The target was the arsenate reductase ArsC.

Target sequence: MAKIKVLFVCSENTTRSQMAQAWLTHLCGDRFEAHSAGIHPGKEVHPFAVRVMKEVGIDLSAHRTQSVFDVYKSGAVFNYIITVCDQASAEKCPVFLGLVRQIHWDVPDPSDHGGSDQEELQAMREMRDAMRDSIEQWCLQSKDSLNHTP

Starting minibinder: SLLKEVKRKAKRLLRKAKKGKLSHVDLFQALVVGKALFRVPVDKKWRRKTLKTFPKGAKKSIKKPEIKKKHGKTAKEMLKEIRKLQ

Here is the predicted structure of the unmutated complex.
């Protein structure tokens, strides 16, 4: 059967949406096809995101960033669009109309810390693990029940 | 509902478009919402006026320094796509 297509959206597509995509692929890739994009895409996946995901056996090194406009131009359609950004950004996020459900997960940007590299890495690990839990909880639901955040 | 959400966003975008104050995100939103206006039961005269206003407002908005500096190429591409909706 066709996989359920999911687009994760964050501001830059360098951390949160990349990790969400990777976790959904890792945990539920037999049922889901995961994609990600950014509103204002950064140049590359954040090196710390690559590093902390490698710690748990997931390789982001070949992942690239892309804009929501690039996704729109591609003609890709999705069953779900999940915004993984703070609440204020969610109200300004694009509406992807059609047969798509748009869901918001309030996930602060770990890169907004003004701390040392070690502090940013630790914040990144915490977000990595919280994202895993949210994705696992979400994708274990039945297809007909996938309307809520965890 | 989908109709209510599309109308709400379209009205907000119209207000910003008339002032030439569409942000980079608003440009993409104008494209998506403008396309959706053909899929929801809205007044046809209002839809036509809205779809004429979006590209005019987008053209004014992309001249602003904040968009021109960071997003100029992409903003011009979005304007081209918004114009196709007419």
């Amino acid at each position: 059967m066709a996989k359920i297509k999911v687009l994760f959206v964050c501001s830059e597509n360098t951390t949160r949406s990349q990790m969400a995509q990777a976790w959904l692929t890792h945990l539920c890739g037999d049922r889901f096809e995961a994609h990600s994009a950014g509103i204002h895409p950064g140049k590359e996946v954040h090196p710390f995101a690559v590093r902390v995901m490698k710690e748990v056996g997931i390789d982001l090194s070949a992942h690239r960033t892309q804009s929501v406009f690039d996704v729109y131009k591609s003609g890709a359609v999705f069953n779900y669009i999940i915004t993984v950004c703070d609440q204020a950004s969610a109200e300004k996020c694009p509406v992807f109309l059609g047969l798509v459900r748009q869901i918001h997960w309030d996930v602060p940007d770990p890169s907004d810390h003004g701390g040392s590299d070690q502090e940013e890495l630790q914040a990144m690990r915490e977000m990595r693990d919280a994202m895993r839990d949210s994705i696992e909880q979400w994708c274990l639901q039945s297809k007909d029940s996938l309307n809520h955040t965890p | 509902s989908l109709l209510k959400e599309v109308k709400r966003k379209a009205k907000r975008l119209l207000r910003k478009a008339k002032k030439g104050k569409l942000s980079h995100v608003d440009l993409f939103q104008a494209l998506v919402v403008g396309k959706a206006l053909f899929r929801v039961p809205v007044d046809k005269k209002w839809r036509r006026k809205t779809l004429k206003t979006f590209p005019k407002g987008a053209k004014k908005s992309i001249k602003k320094p904040e968009i021109k500096k960071k997003h100029g190429k992409t903003a011009k591409e979005m304007l081209k796509e918004i114009r196709k909706l007419q």

All structures and binding changes described here were predicted by a computational model, and none was observed experimentally.

## Mutant 1

The first substitutions in the binder were His24 to Phe and Glu81 to Phe. His24 had rested on target His40, and Glu81 on target Phe69. The pair was predicted to stabilize the complex greatly and became the reference, the design on which further mutants were built and judged. Phe24 kept the histidine contact, while Phe81 spread across target Phe69, Tyr72 and Lys73. A ring probably suited this aromatic patch better than a carboxylate, though either substitution could have contributed.

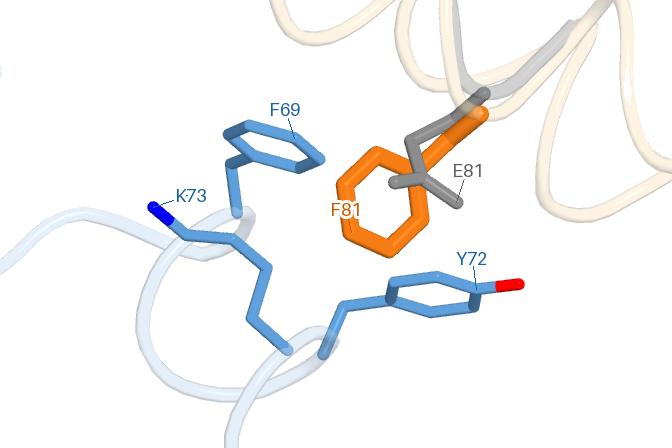
Glu81 to Phe, with the old side chain gray, the new one orange, and target Phe69, Tyr72 and Lys73 blue. Throughout, dashed lines are the polar contacts of just the one model drawn; a bond that most other predictions lack is treated as absent in the text.

## Mutant 2

Gln29 to Met was paired with His71 to Val. Gln29 had touched target Pro94 and Val95, hydrogen-bonding to the latter's backbone, and His71 had met target His40. The modelled interaction got much weaker, and the binder could not be placed reliably. Methionine's inability to donate that hydrogen bond was one plausible cause.

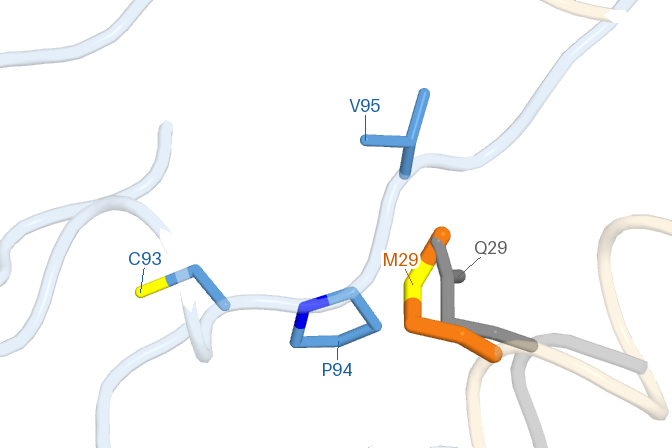
Gln29 to Met, overlaid on the reference pose, near target Pro94 and Val95.

## Mutant 3

Val32 to Ile altered a residue lying against target Phe96 and Leu97, and Phe54 to Leu one with no consistent target contact. The combination was predicted to be advantageous and became the reference. Ile32 kept both partners, and binder Glu5, Lys9 and Val33 now reached target Leu97. The extra carbon may have filled out the packing around this hydrophobic loop, although an indirect effect of Leu54 remained possible.

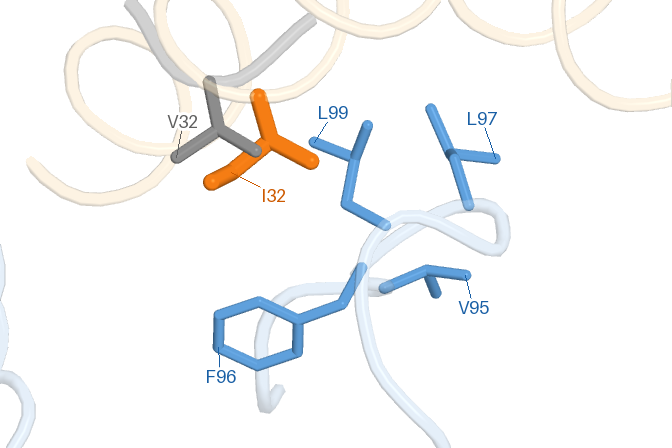
Val32 to Ile beside target Phe96 and Leu97.

## Mutant 4

Leu31 to Val came with Lys35 to Leu. Leu31 had spanned target Phe69 and Tyr72, and Lys35 target Tyr72 and Leu99. This mutant was far inferior by the score. Val31 retained only target Phe69 and Leu35 only target Tyr72, suggesting that both side chains were too short to bridge their sites.

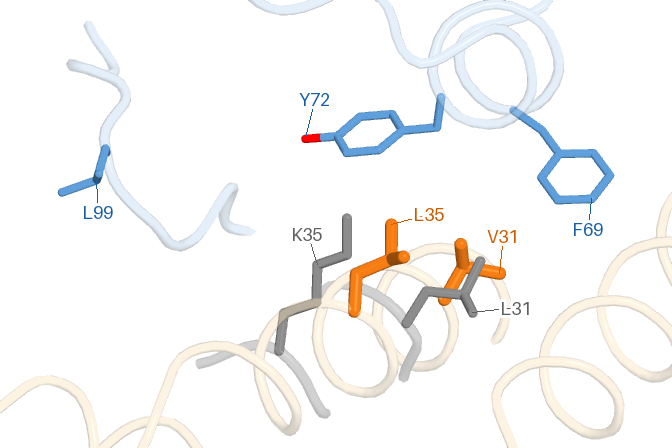
Leu31 to Val and Lys35 to Leu near target Phe69, Tyr72 and Leu99.

## Mutant 5

Phe24 to Glu replaced the ring lying on target His40, while Lys76 to Leu changed a position without a regular target partner. Together they were expected to hurt badly. Glu24 hydrogen-bonded to target His40, but other residues of the binder's second helix lost contacts with target Pro94, Leu97 and Leu99. The new bond apparently could not repay that lost packing.

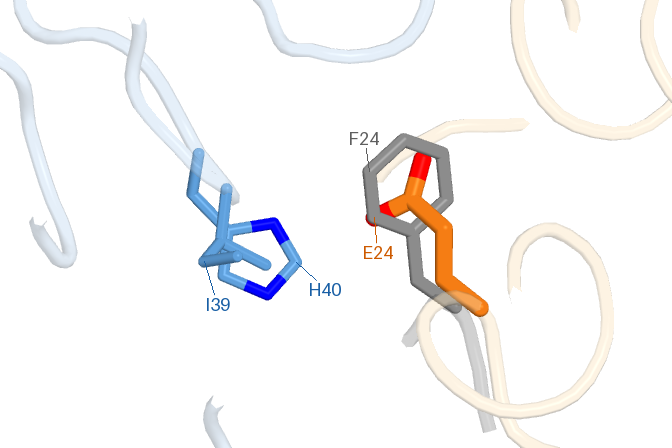
Phe24 to Glu beside target Ile39 and His40.

## Mutant 6

Leu31 to Trp and Lys35 to Tyr put rings where the binder had met target Phe69, Tyr72 and Leu99. They were predicted to destabilize the complex severely. No dependable binding geometry emerged, so crowding by the bulkier side chains was only a conjecture.

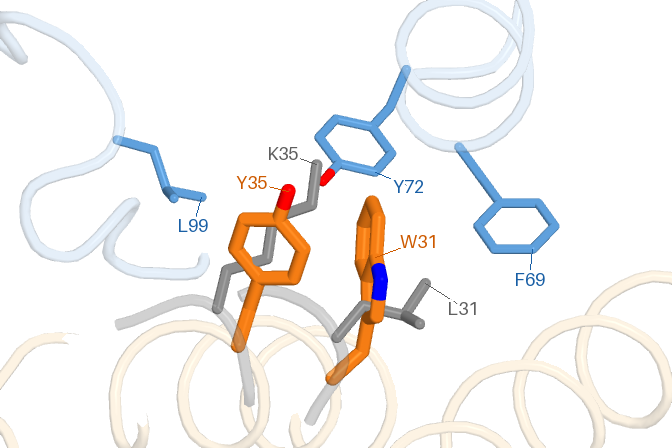
Leu31 to Trp and Lys35 to Tyr near target Phe69, Tyr72 and Leu99.

## Mutant 7

Phe24 to Tyr and Phe81 to Gln changed the rings facing, respectively, target His40 and target Phe69, Tyr72 and Lys73. The modelled interaction became far weaker. Tyr24 still lay on the histidine, whereas Gln81 reached only target Phe69, like the original glutamate. Reduced coverage of the aromatic patch offered a likely explanation, without excluding a cost from the tyrosine hydroxyl.

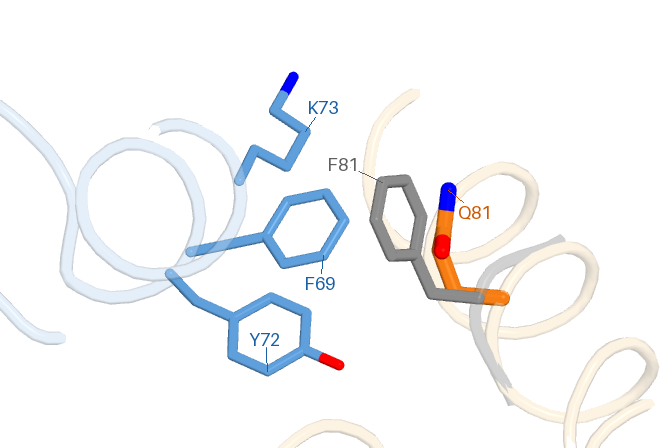
Phe81 to Gln facing target Phe69, Tyr72 and Lys73.

## Mutant 8

Phe28 to Tyr was combined with Lys35 to Tyr. Phe28 had nestled among target Val68, Phe69, Tyr72, Pro94 and Phe96, and Lys35 against target Tyr72 and Leu99. The pair was predicted to be highly damaging. Tyr28 hydrogen-bonded to the target backbone at Ile39 and Phe69 but left Tyr72 and Phe96, and binder Tyr35 found no lasting partner. Satisfying the hydroxyl may have drawn Tyr28 out of its hydrophobic seat.

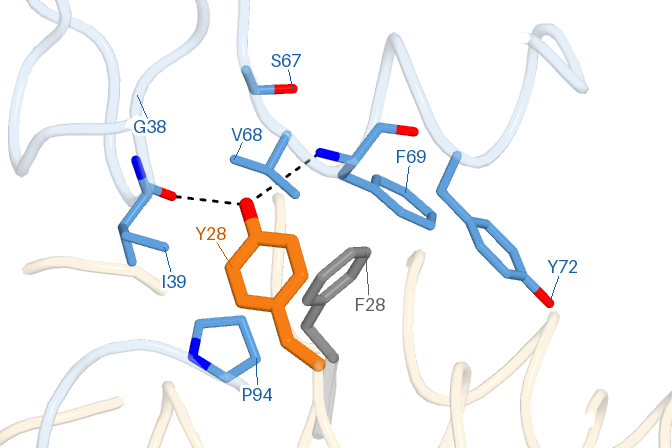
Phe28 to Tyr among target Ile39, Val68, Phe69, Tyr72 and Pro94.

## Mutant 9

Ile32 to Thr altered the contact with target Phe96 and Leu97, and Lys35 to Glu that with target Tyr72 and Leu99. By the score, the result was inferior. Thr32 shifted to target Pro94 and Val95, bonding to the Val95 backbone, and Glu35 hydrogen-bonded to target Tyr72. The binder's first helix gained polar links to target Glu91 but lost packing on Leu97, seemingly a poor exchange.

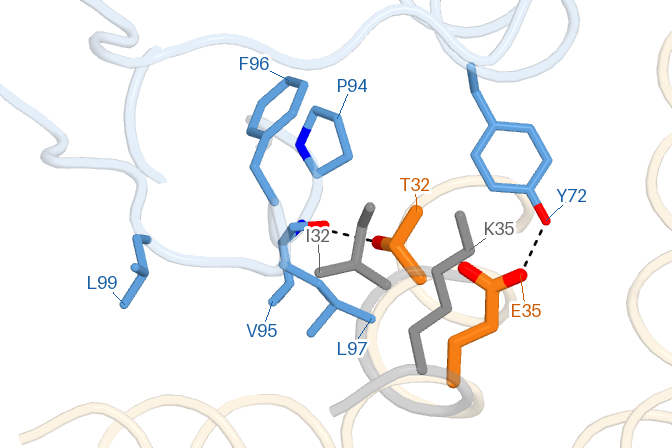
Ile32 to Thr and Lys35 to Glu near target Tyr72, Val95, Phe96 and Leu97.

## Mutant 10

Val6 to Glu and Ile32 to Lys replaced two neighbours of target Leu97, the second also touching target Phe96. A large destabilization of the complex was predicted, and the binder's position became uncertain. Burying charges against this nonpolar loop was probably costly, since they would have to shed water.

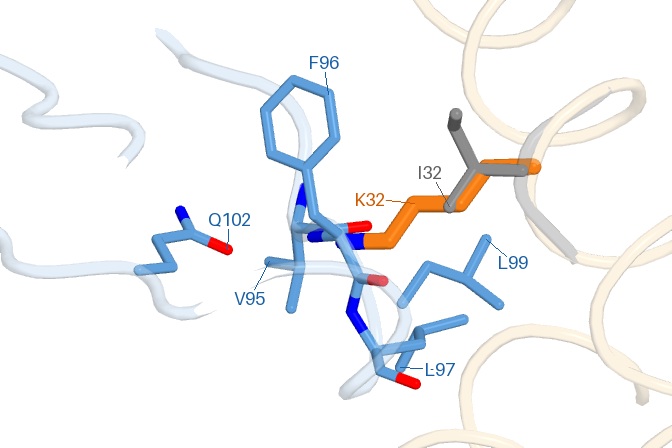
Ile32 to Lys, overlaid on the reference pose, near target Phe96 and Leu97.

## Mutant 11

Ile32 to Val restored the original residue beside target Phe96 and Leu97, and Met78 to Leu changed a contact with target Phe69. The modelled interaction weakened sharply, leaving no trustworthy arrangement. Because Val32 had supported a defined interface earlier, suspicion fell mainly on Leu78, whose branching might not fit where flexible methionine did.

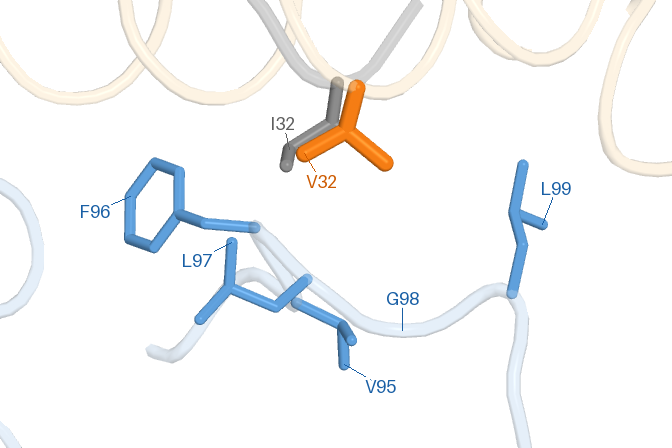
Ile32 to Val beside target Phe96 and Leu97.

## Mutant 12

Glu5 to Asp shortened a side chain touching target Leu97, and Phe81 to Leu replaced the ring over target Phe69, Tyr72 and Lys73. This was expected to hurt. Asp5 only grazed its partner, and Leu81 held just target Phe69. Hydrophobicity alone seemed unable to replace the ring's breadth.

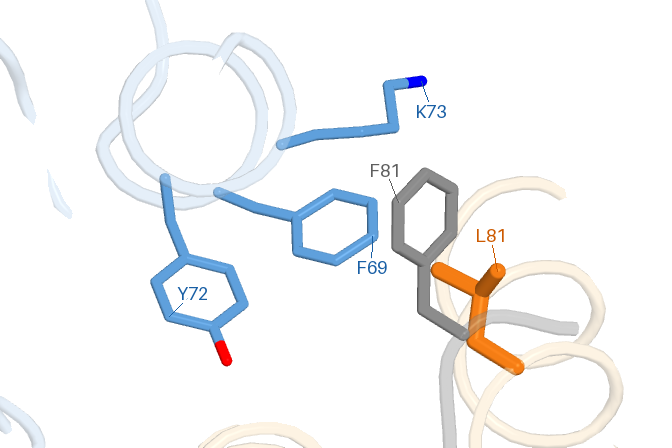
Phe81 to Leu facing target Phe69, Tyr72 and Lys73.

## Mutant 13

Leu2 to Tyr accompanied Glu77 to Ile. Leu2 had leaned on target Leu97, while Glu77 had touched target Phe69 and formed a salt bridge with target Lys73. The substitutions were predicted to be very damaging. Isoleucine could not keep the salt bridge, a possible cause, but the structure was too uncertain to interpret.

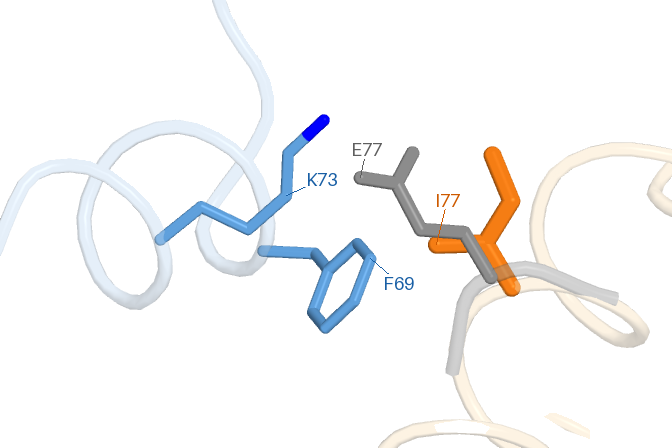
Glu77 to Ile near target Phe69 and Lys73.

## Mutant 14

Glu5 to Ile and Phe81 to Met revisited the contacts with target Leu97 and with target Phe69, Tyr72 and Lys73. The modelled interaction got weaker. Ile5 scarcely reached the leucine despite being nonpolar, and Met81 missed target Tyr72. Like glutamine and leucine, methionine covered less of the patch, perhaps for want of a flat ring.

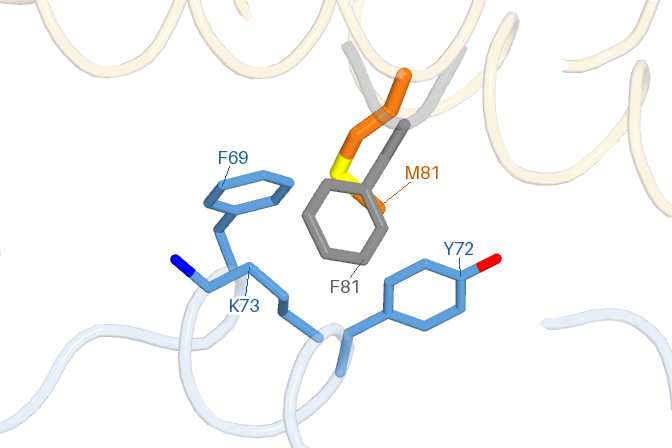
Phe81 to Met facing target Phe69, Tyr72 and Lys73.

## Mutant 15

Val33 to Met changed a neighbour of target Leu97, and Glu77 to Trp the residue lying on target Phe69 and paired with target Lys73. The mutant was much inferior by the score and could not be positioned with confidence. Losing the salt bridge was again a candidate reason, as was added bulk.

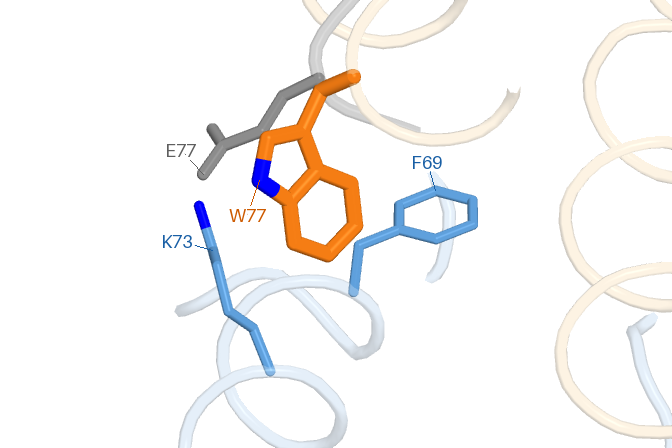
Glu77 to Trp near target Phe69 and Lys73.

## Mutant 16

Leu31 to Ile and Lys35 to Arg kept similar chemistry opposite target Phe69, Tyr72 and Leu99. They were expected to hurt greatly. Ile31 retained both aromatic partners, and Arg35 hydrogen-bonded to target Tyr72 but missed Leu99. Binder Glu5, Val6 and Lys9 all lost target Leu97, suggesting that small shape differences here disturbed packing farther away.

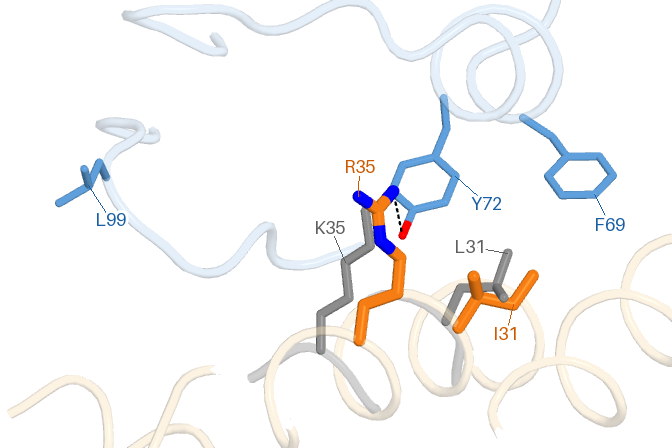
Leu31 to Ile and Lys35 to Arg near target Phe69, Tyr72 and Leu99.

## Mutant 17

Lys9 to Glu was joined by Val25 to Glu. Lys9 had touched target Val95 and Leu97, and Val25 target Ile39. The modelled interaction got stronger, and this mutant became the reference. Glu9 kept only target Leu97, while Glu25 hydrogen-bonded to target His40 and lay against target Lys92. An acid plausibly suited that polar, basic edge, though neither substitution was tested alone.

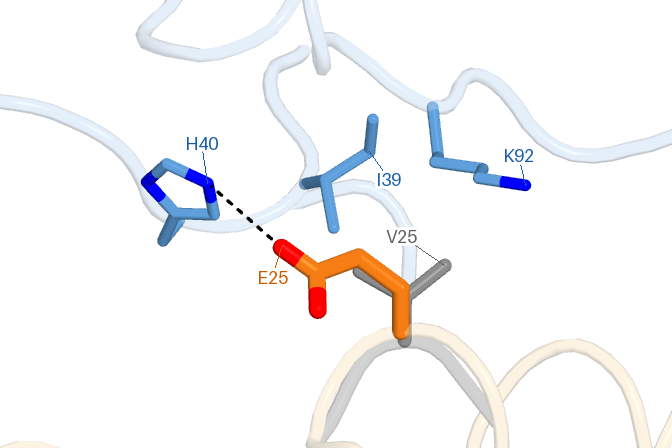
Val25 to Glu among target Ile39, His40 and Lys92.

## Mutant 18

His71 to Asn and Thr74 to Ile changed residues resting on target His40 and Phe69, respectively. They were predicted to destabilize the complex greatly. Asn71 traded packing for a hydrogen bond to target His40, and Ile74 met target Pro41 instead of Phe69. The binder's fourth helix may have been less well seated as a result.

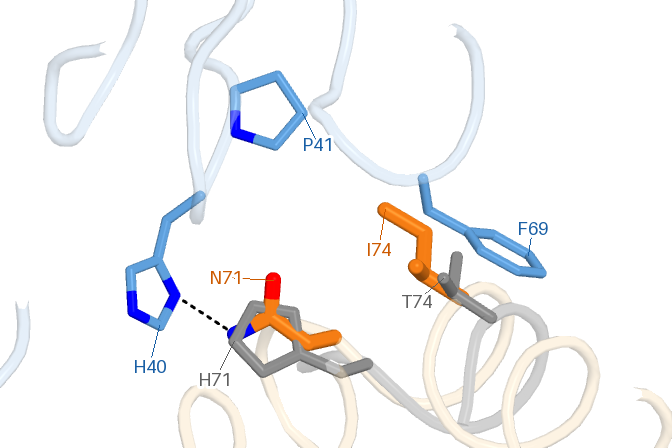
His71 to Asn and Thr74 to Ile near target His40, Pro41 and Phe69.

## Mutant 19

Leu2 to Lys and Glu5 to Arg placed positive charges at two positions touching target Leu97. The pair was predicted to be damaging. Lys2 merely brushed target Gly98 and Arg5 hardly met target Leu97, so poorer cover of that leucine was the likely cost.

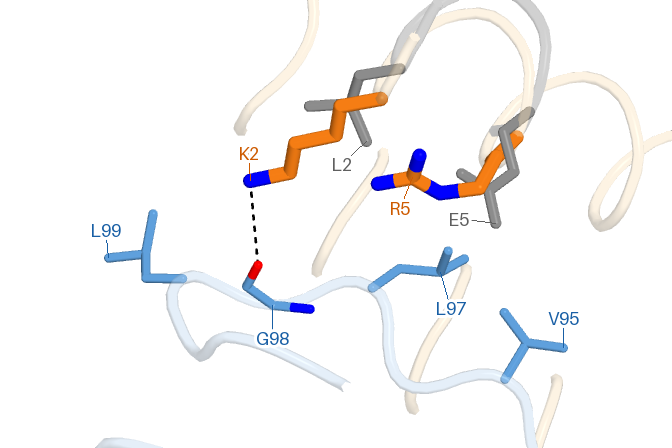
Leu2 to Lys and Glu5 to Arg near target Leu97 and Gly98.

## The design and the target's preferences

Mutant 17 was the best overall, far superior to the start by the score. It carried Lys9 to Glu, His24 to Phe, Val25 to Glu, Val32 to Ile, Phe54 to Leu and Glu81 to Phe, and its interface was predicted with confidence.

Final sequence: SLLKEVKREAKRLLRKAKKGKLSFEDLFQALIVGKALFRVPVDKKWRRKTLKTLPKGAKKSIKKPEIKKKHGKTAKEMLKFIRKLQ

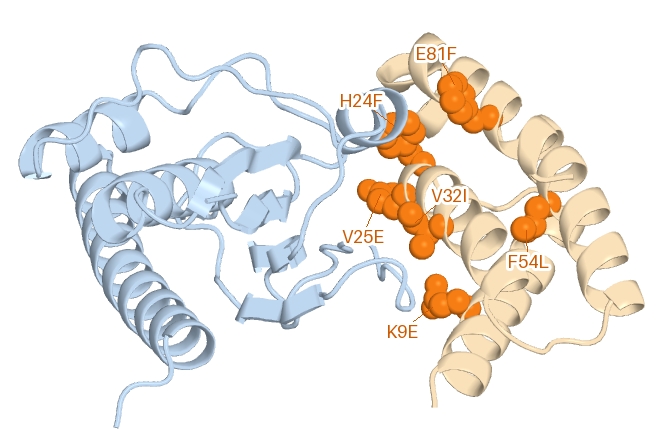
The final complex, with the target pale blue, the binder pale orange and the substituted side chains as orange spheres.

The predictions favored close packing on two target surfaces, although paired substitutions left each position's role an inference. Around target Phe69 and Tyr72, they preferred binder Phe28 and Phe81, supported by Leu31, Thr74 and flexible Met78, with acidic Glu77 opposite target Lys73. Along the target loop from Pro94 to Leu99, they preferred nonpolar Leu2, Val6 and Ile32 on the binder, Gln29 as a hydrogen-bond donor to the backbone, and the long reach of Lys35. Beside target His40, they favored the binder rings Phe24 and His71, with an acid at position 25.

The predictions argued against polar or charged residues at binder position 32, a hydroxyl on Phe28, and losing the acid at 77 or the ring at 81. Joint changes at 31 and 35 were disfavored whether smaller, larger or conservative, as were new hydrogen bonds gained at the expense of packing on the two hydrophobic surfaces.